Designing a minibinder against a Cutibacterium acnes N-acetyltransferase

A phenylalanine projects from a helix of our target, an N-acetyltransferase from Cutibacterium acnes, and several helices of a 93-residue minibinder gather around it.

The target: MGSGGRGSRTRIKKRCEDFSRSNAPTDRPKSPGGRALRHPKPWELEVQSYFRDRGCGRAKKRGTRRLLLARRSGVIVAAADTEVSISKDGDGSYVNFFICAVAINVSERGKGGRLARELVQVLKDCAVQKAREGGLPRAKVYGRIDANNEPSVHLVDDMGFELEQMESVHLQTWSTMLGV

The starting binder: MIEEYDYDDEEVLVEFFVFLSYLSGGDMDEDEILANAKQLAKNFIRMQRLIDAIPPEKLEEFQSSISPLISDPSLSDEEFMEKFLEKYDEVMA

Structure prediction before any mutation:
Amino acid sequence: MGSGGRGSRTRIKKRCEDFSRSNAPTDRPKSPGGRALRHPKPWELEVQSYFRDRGCGRAKKRGTRRLLLARRSGVIVAAADTEVSISKDGDGSYVNFFICAVAINVSERGKGGRLARELVQVLKDCAVQKAREGGLPRAKVYGRIDANNEPSVHLVDDMGFELEQMESVHLQTWSTMLGV
Amino acid sequence: MIEEYDYDDEEVLVEFFVFLSYLSGGDMDEDEILANAKQLAKNFIRMQRLIDAIPPEKLEEFQSSISPLISDPSLSDEEFMEKFLEKYDEVMA
């Protein structure tokens, strides 16, 4: 699993900074306000929590959950876990495109967030395409971000998402409604 | 290049869990990472298939019964799967 193919001398020892876990019941900020637990190996909790939360997630429809993988020279450099459904508001039905989790290789950091912005743009485009395929005029893209993850908050704010709801002191729902 | 995949492709899930393991920066060596990713991918697919079989009216009950397991860091992944299957059998009885 390395650069330029399988197996790699490019091992990543840094934690996934952009990994977002939307529905993890054990998800706690690494720098918590007040009473949150501090785990000596928080990166192990992130993989375990993802496996348990997303593997046991709320009812899933066949074909509504998709894994997006970004590859560079055959090597995965970013991933997004998504769920697609149809929702309705006062203006009618729309595609509800949930970004469950995003993970970006730390080696892509420091490039002005270019890969992260590209990935979010592809997610927006995917949501619009799902709406077109379903004959719906709008797609809502949303995700949950740890408030302490300032780079991710700034990124989605810059890309036209708005803070929709505070789920807790540490967890924010950001969303954008896109026209088709 | 960004491509979409279903969650029923075991080989893709293995790659994905390997990717997550590398990004998490654990002390596991490459062989341990791969072996763990293979087990996670299999169990991930298994859990999804079992949940798909749960009648919709029982799904909330099942989700409530496994919620404490999801949040219990003292369980190994093997212990978690064992208890998951016990709760599944109970709800399907």

That residue is target Phe51. Elsewhere, the binder's opening strand pairs with the target strand carrying Leu67 and Leu69. All structures and outcomes here are computed rather than measured.

Each design mutates the parent, the best binder so far. Mutated residues belong to the binder, and the partners they touch belong to the target.

1. We begin with isoleucine 2 to methionine and phenylalanine 80 to glutamine. Ile2 rests on Leu68 and Val122, and Phe80 on Phe51, Arg52 and Cys56. The pair is predicted to weaken binding. Met2 keeps its neighbours, but Gln80 disengages and the binder shifts, making lost aromatic packing the likelier cause.

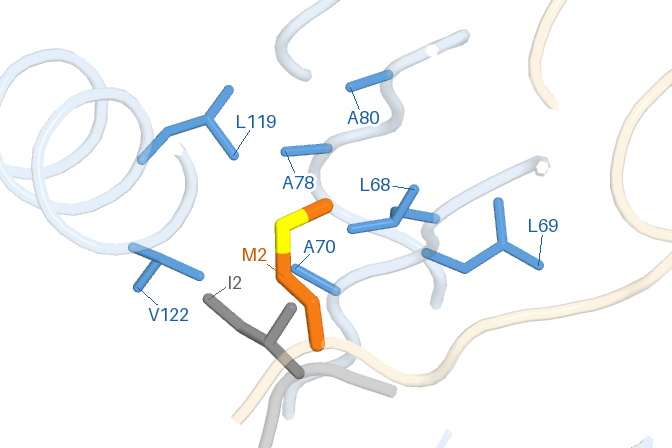
Isoleucine 2 to methionine near target Leu68 and Val122, with the old side chain gray, the new orange and target residues blue. In every panel, a dashed line is a polar contact in that particular model; the text follows the consensus of the predictions, so the two can differ.

2. Next is glutamate 3 to leucine, where the backbone pairs with Leu69. Predicted binding is essentially unchanged. The hydrogen bond survives, presumably because it needs no particular side chain. We keep the parent.

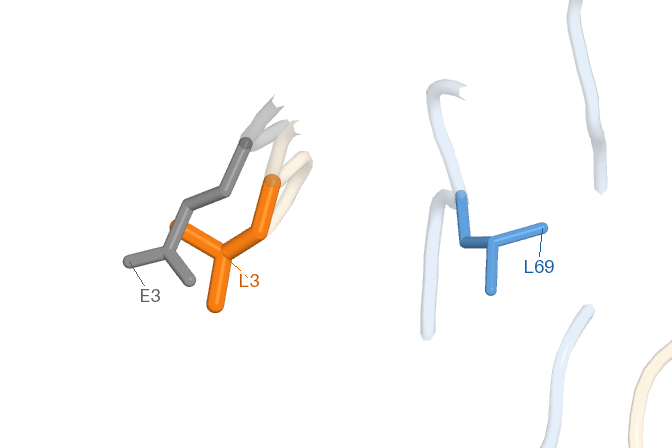
Glutamate 3 to leucine beside target Leu69.

3. This design combines tyrosine 5 to phenylalanine, phenylalanine 17 to leucine and aspartate 27 to glutamate. Tyr5 hydrogen-bonds to Arg71, Phe17 meets Tyr50 and Phe51, and Asp27 grazes Trp43. Binding is predicted to weaken. Phe5 cannot bond to Arg71, and Leu17 trades Tyr50 for Val47; either loss could matter.

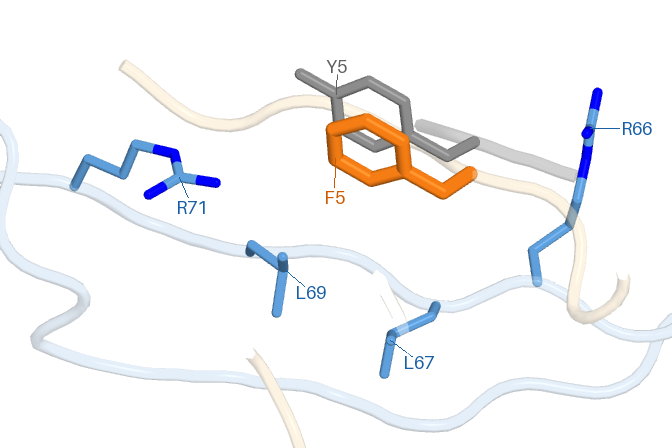
Tyrosine 5 to phenylalanine near target Leu69 and Arg71.

4. Now come phenylalanine 19 to tyrosine, phenylalanine 44 to glutamine and isoleucine 70 to tyrosine, at patches around Ile76, Phe51 and Cys56, respectively. Predicted binding holds level, and the parent stays. In a shifted pose, Tyr19 loses most of its patch, Gln44 disengages and Tyr70 bonds to the Gly57 backbone. Gains may offset losses.

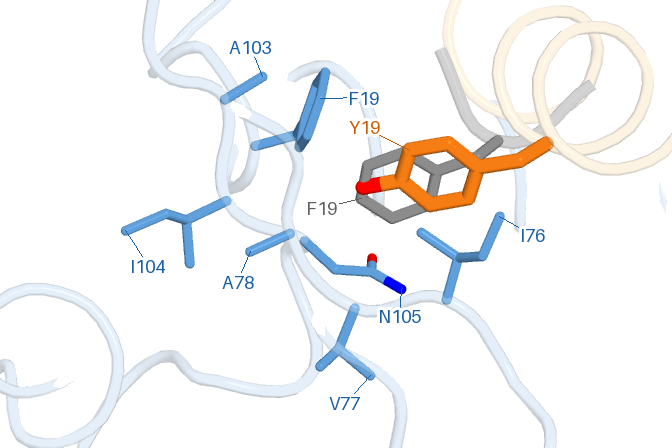
Phenylalanine 19 to tyrosine near target Ile76 and Ala103.

5. Phenylalanine 44 to methionine replaces a ring lying against Phe51, Arg54 and Gly55. This is predicted to strengthen binding, giving a new parent. Met44 keeps the same partners, so a flexible hydrophobic chain may simply fit them better.

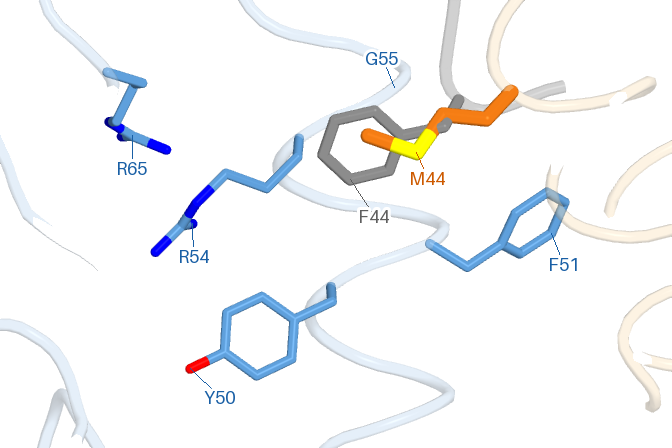
Phenylalanine 44 to methionine beside target Phe51, Arg54 and Gly55.

6. We take tyrosine 7 to phenylalanine, glutamine 63 to histidine and aspartate 77 to asparagine. Tyr7 hydrogen-bonds to Asp81 and Gln63 to the Cys56 backbone, while Asp77 pairs with Arg52. Together they are predicted to strengthen binding, and all carry forward. The binder shifts: Phe7 gains a backbone bond with Arg65, His63 meets Ala59 and Lys60, and Asn77 loses the salt bridge. Longer strand pairing may contribute.

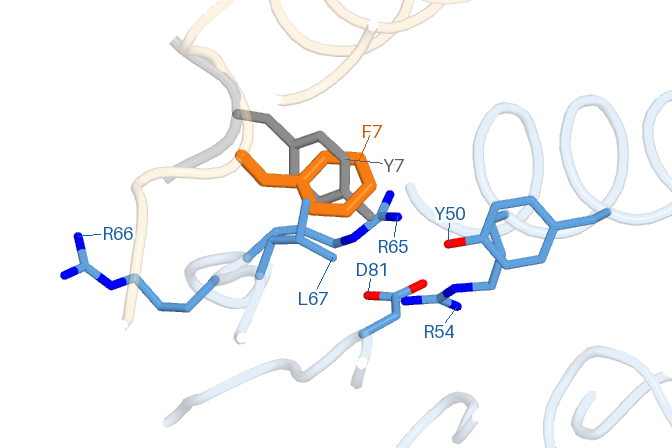
Tyrosine 7 to phenylalanine near target Arg65 and Asp81.

7. Phenylalanine 19 to methionine comes with methionine 44 to lysine. Phe19 covers Ile76 through Ala79 and Ala103 through Asn105; Met44 adjoins Phe51. Binding is predicted to weaken sharply. The binder cannot be placed reliably, so we can only suspect the lost ring or the positive charge near target Arg54.

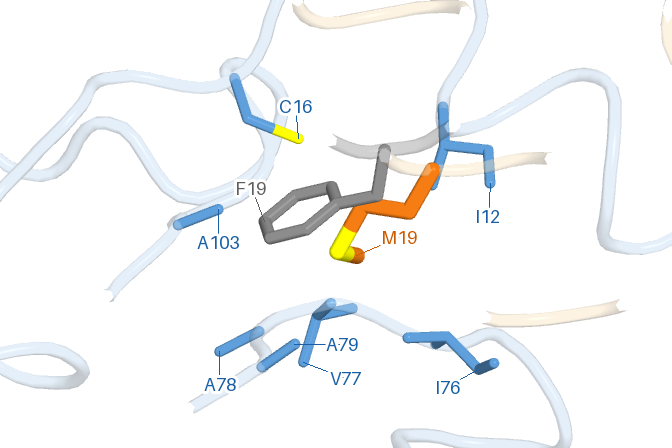
Phenylalanine 19 to methionine with target Ile76, Ala79 and Ala103.

8. Isoleucine 51 to leucine alters a residue touching Arg58, Ala59 and Arg62. The mutation is predicted to weaken binding. Leu51 moves to Cys56, and binder Asp52 loses its salt bridge with Arg58. Side-chain branching apparently helps seat this helix.

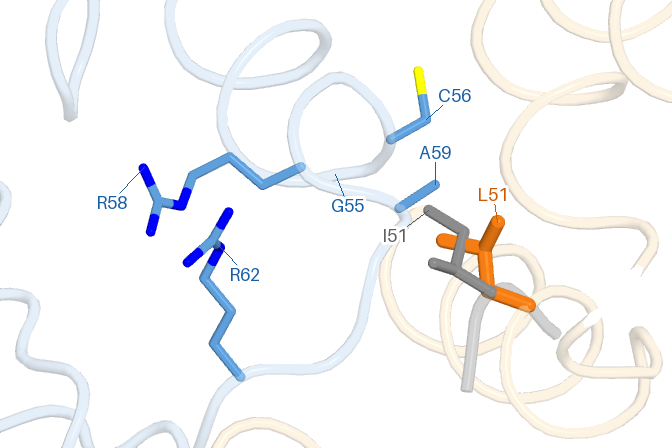
Isoleucine 51 to leucine near target Cys56, Arg58 and Ala59.

9. Phenylalanine 7 to tyrosine returns a hydroxyl to the ring beside Arg65 and Asp81. This is predicted to weaken binding greatly. Tyr7 regains its bond to Asp81 but loses the backbone bond with Arg65. This isolates position 7, and suggests that accommodating the hydroxyl costs strand pairing.

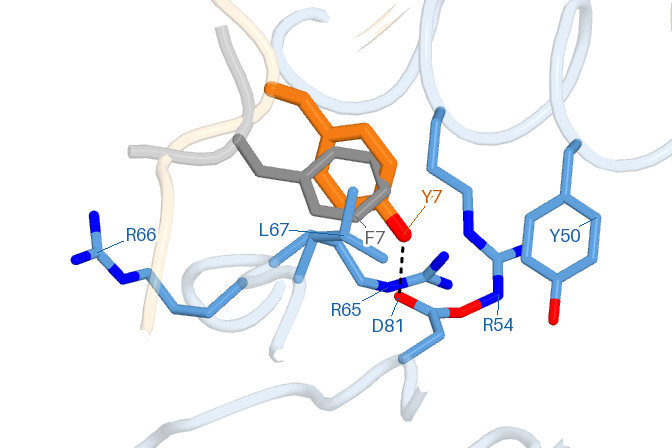
Phenylalanine 7 to tyrosine near target Arg65 and Asp81.

10. Next are leucine 59 to glutamine and serine 76 to phenylalanine. Leu59 leans on Ala59 and Arg62, while Ser76 skims Arg52. Predicted binding weakens. Phe76 finds His39, but Gln59 retains only glancing contact, so the new packing may not repay the old.

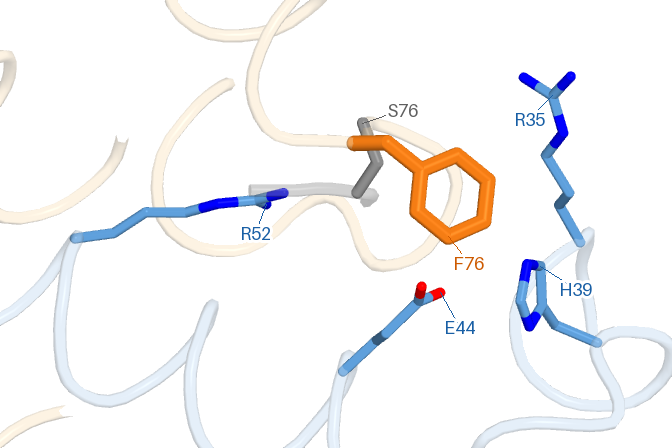
Serine 76 to phenylalanine near target His39 and Arg52.

11. Here we have glutamate 4 to asparagine, leucine 13 to valine and phenylalanine 62 to tryptophan. Glu4 forms salt bridges with Arg66 and Lys130; the others hardly reach the target. The set is predicted to weaken binding. Val13 and Trp62 stay peripheral, while Asn4 loses the bridges, a plausible cause.

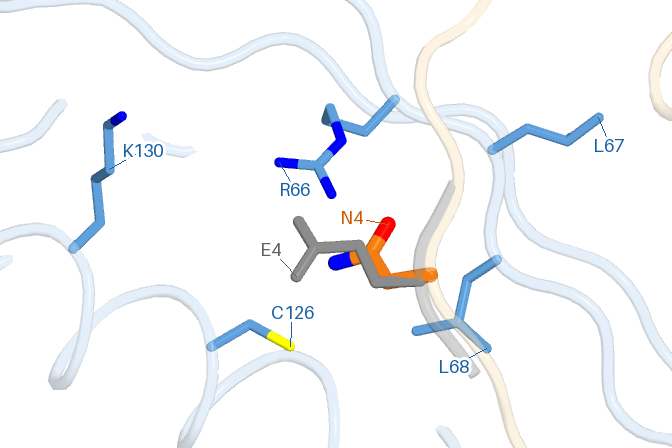
Glutamate 4 to asparagine near target Arg66 and Lys130.

12. Glutamate 4 to lysine revisits that site, alongside glutamine 48 to glutamate, whose amide bonds to Arg65. Binding is expected to weaken. Glu48 gains a salt bridge with Arg65, but Lys4 forfeits those with Arg66 and Lys130. Both replacements at position 4 point toward a preference for acid.

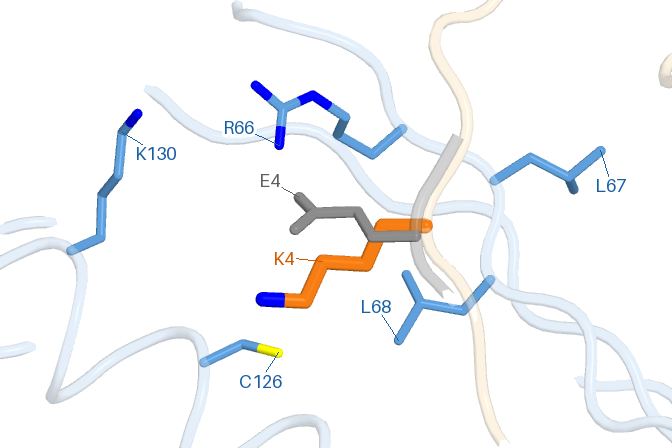
Glutamate 4 to lysine near target Arg66, Cys126 and Lys130.

13. Consider phenylalanine 17 to methionine, leucine 40 to lysine and alanine 53 to lysine. Phe17 spans Val47, Tyr50 and Phe51, Leu40 touches Phe51, and Ala53 brushes Arg62. These are predicted to weaken binding. Met17 keeps only Phe51, Lys40 brings charge beside that ring, and Lys53 has no lasting partner. Poorer hydrophobic cover is a likely reason.

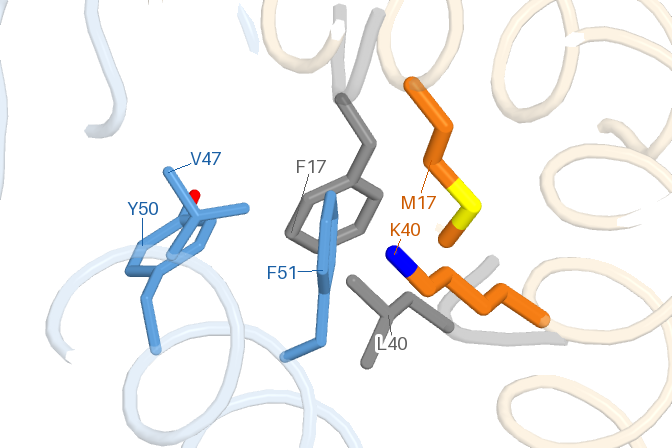
Phenylalanine 17 to methionine and leucine 40 to lysine near target Val47, Tyr50 and Phe51.

14. Then come phenylalanine 16 to methionine, leucine 23 to lysine and serine 71 to threonine. Phe16 contacts Tyr50, Leu67 and Ala79, Leu23 lies along Ala103 through Asn105, and Ser71 is free of the target. Modelled binding weakens. The binder shifts, Met16 loses Ala79, and Lys23 moves to Trp43, perhaps because charge suits the old patch poorly.

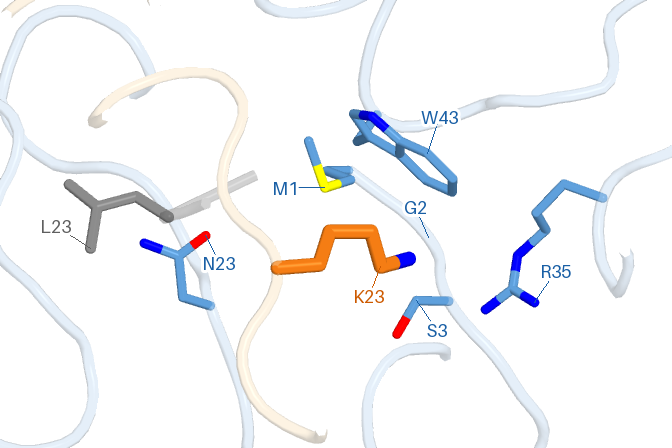
Leucine 23 to lysine near target Trp43, with the old binder laid onto the new pose.

15. Valine 12 to isoleucine accompanies isoleucine 66 to valine. Val12 just reaches Leu67 and Leu69, and Ile66 touches Cys56. The pair is predicted to strengthen binding and joins the parent. Ile12 settles against Leu69 while Val66 keeps Cys56. The extra carbon at position 12 may fill a gap, though neither mutation is tested alone.

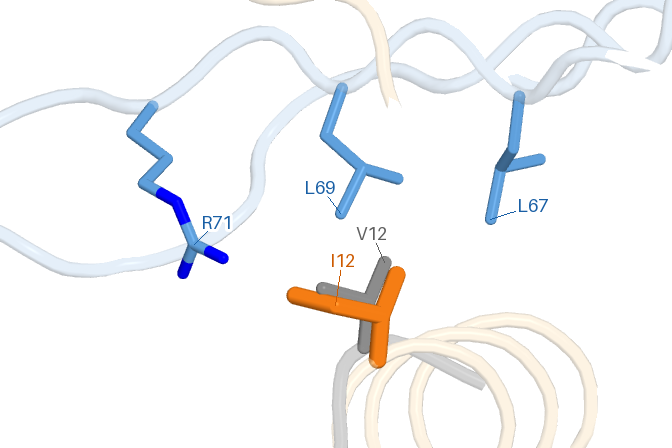
Valine 12 to isoleucine beside target Leu67 and Leu69.

16. Now we see isoleucine 12 to alanine, serine 24 to asparagine and isoleucine 51 to leucine. Ile12 meets Leu69, Ser24 bonds to Glu46, and Ile51 contacts Arg58 and Ala59. Binding is predicted to weaken. Ala12 falls short of Leu69, Asn24 swaps its bond for a backbone one with Trp43, and Leu51 again moves to Cys56. That last mutation hurts alone, so it probably contributes.

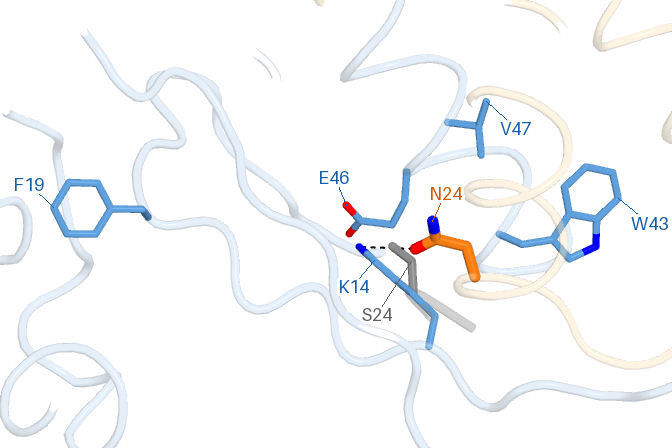
Serine 24 to asparagine near target Trp43 and Glu46.

17. Valine 18 to aspartate changes a residue resting against Arg9. This is predicted to weaken binding severely. No dependable pose remains to explain why. Despite the nearby arginine, aspartate may be costly to bury, and it is a poor helix former.

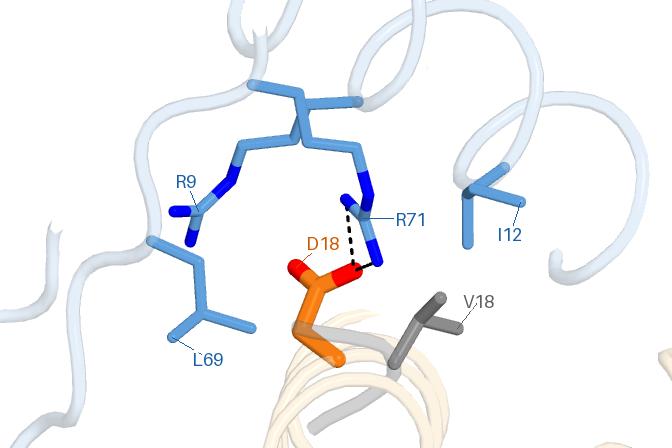
Valine 18 to aspartate with target Arg9 and Ile12.

18. Leucine 59 to aspartate alters the contact with Ala59 and Arg62. Predicted binding weakens. Asp59 only grazes Arg62, and binder His63 loses Lys60. As with glutamine, a polar side chain seems unable to replace leucine's packing.

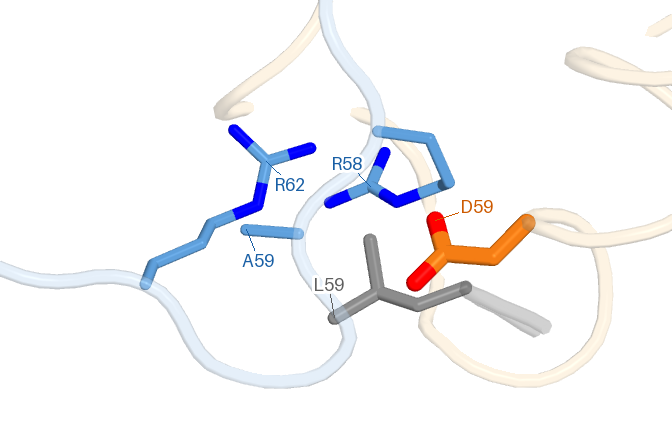
Leucine 59 to aspartate near target Ala59 and Arg62.

The best binder is design 15, predicted to bind far more strongly than the start. It carries Phe7, Ile12, Met44, His63, Val66 and Asn77.

Its sequence: MIEEYDFDDEEILVEFFVFLSYLSGGDMDEDEILANAKQLAKNMIRMQRLIDAIPPEKLEEFHSSVSPLISDPSLSNEEFMEKFLEKYDEVMA

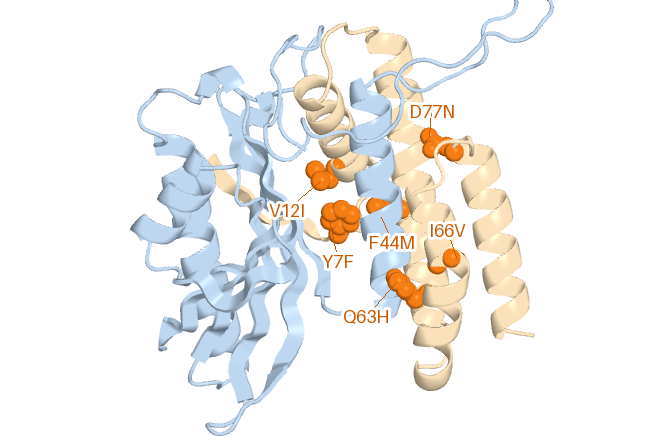
The final complex, with the target pale blue, the binder pale orange and side chains that differ from the start as orange spheres.

So what does this target want? Along the binder's strand, the predictions favor backbone pairing from target Arg71 through Arg65, an acid at position 4, and phenylalanine over tyrosine at 7. Around target Phe51, they favor methionine at binder position 44 and, judging from combined mutations, aromatic rings at 17 and 80.

The binder's first helix appears best kept hydrophobic at 12, 16, 18, 19 and 23, while binder Ile51 and Leu59 suit the surface around target Ala59. The predictions argue against leucine at 51, and against putting charged or polar side chains in most of these packing positions, even when a target arginine is close by.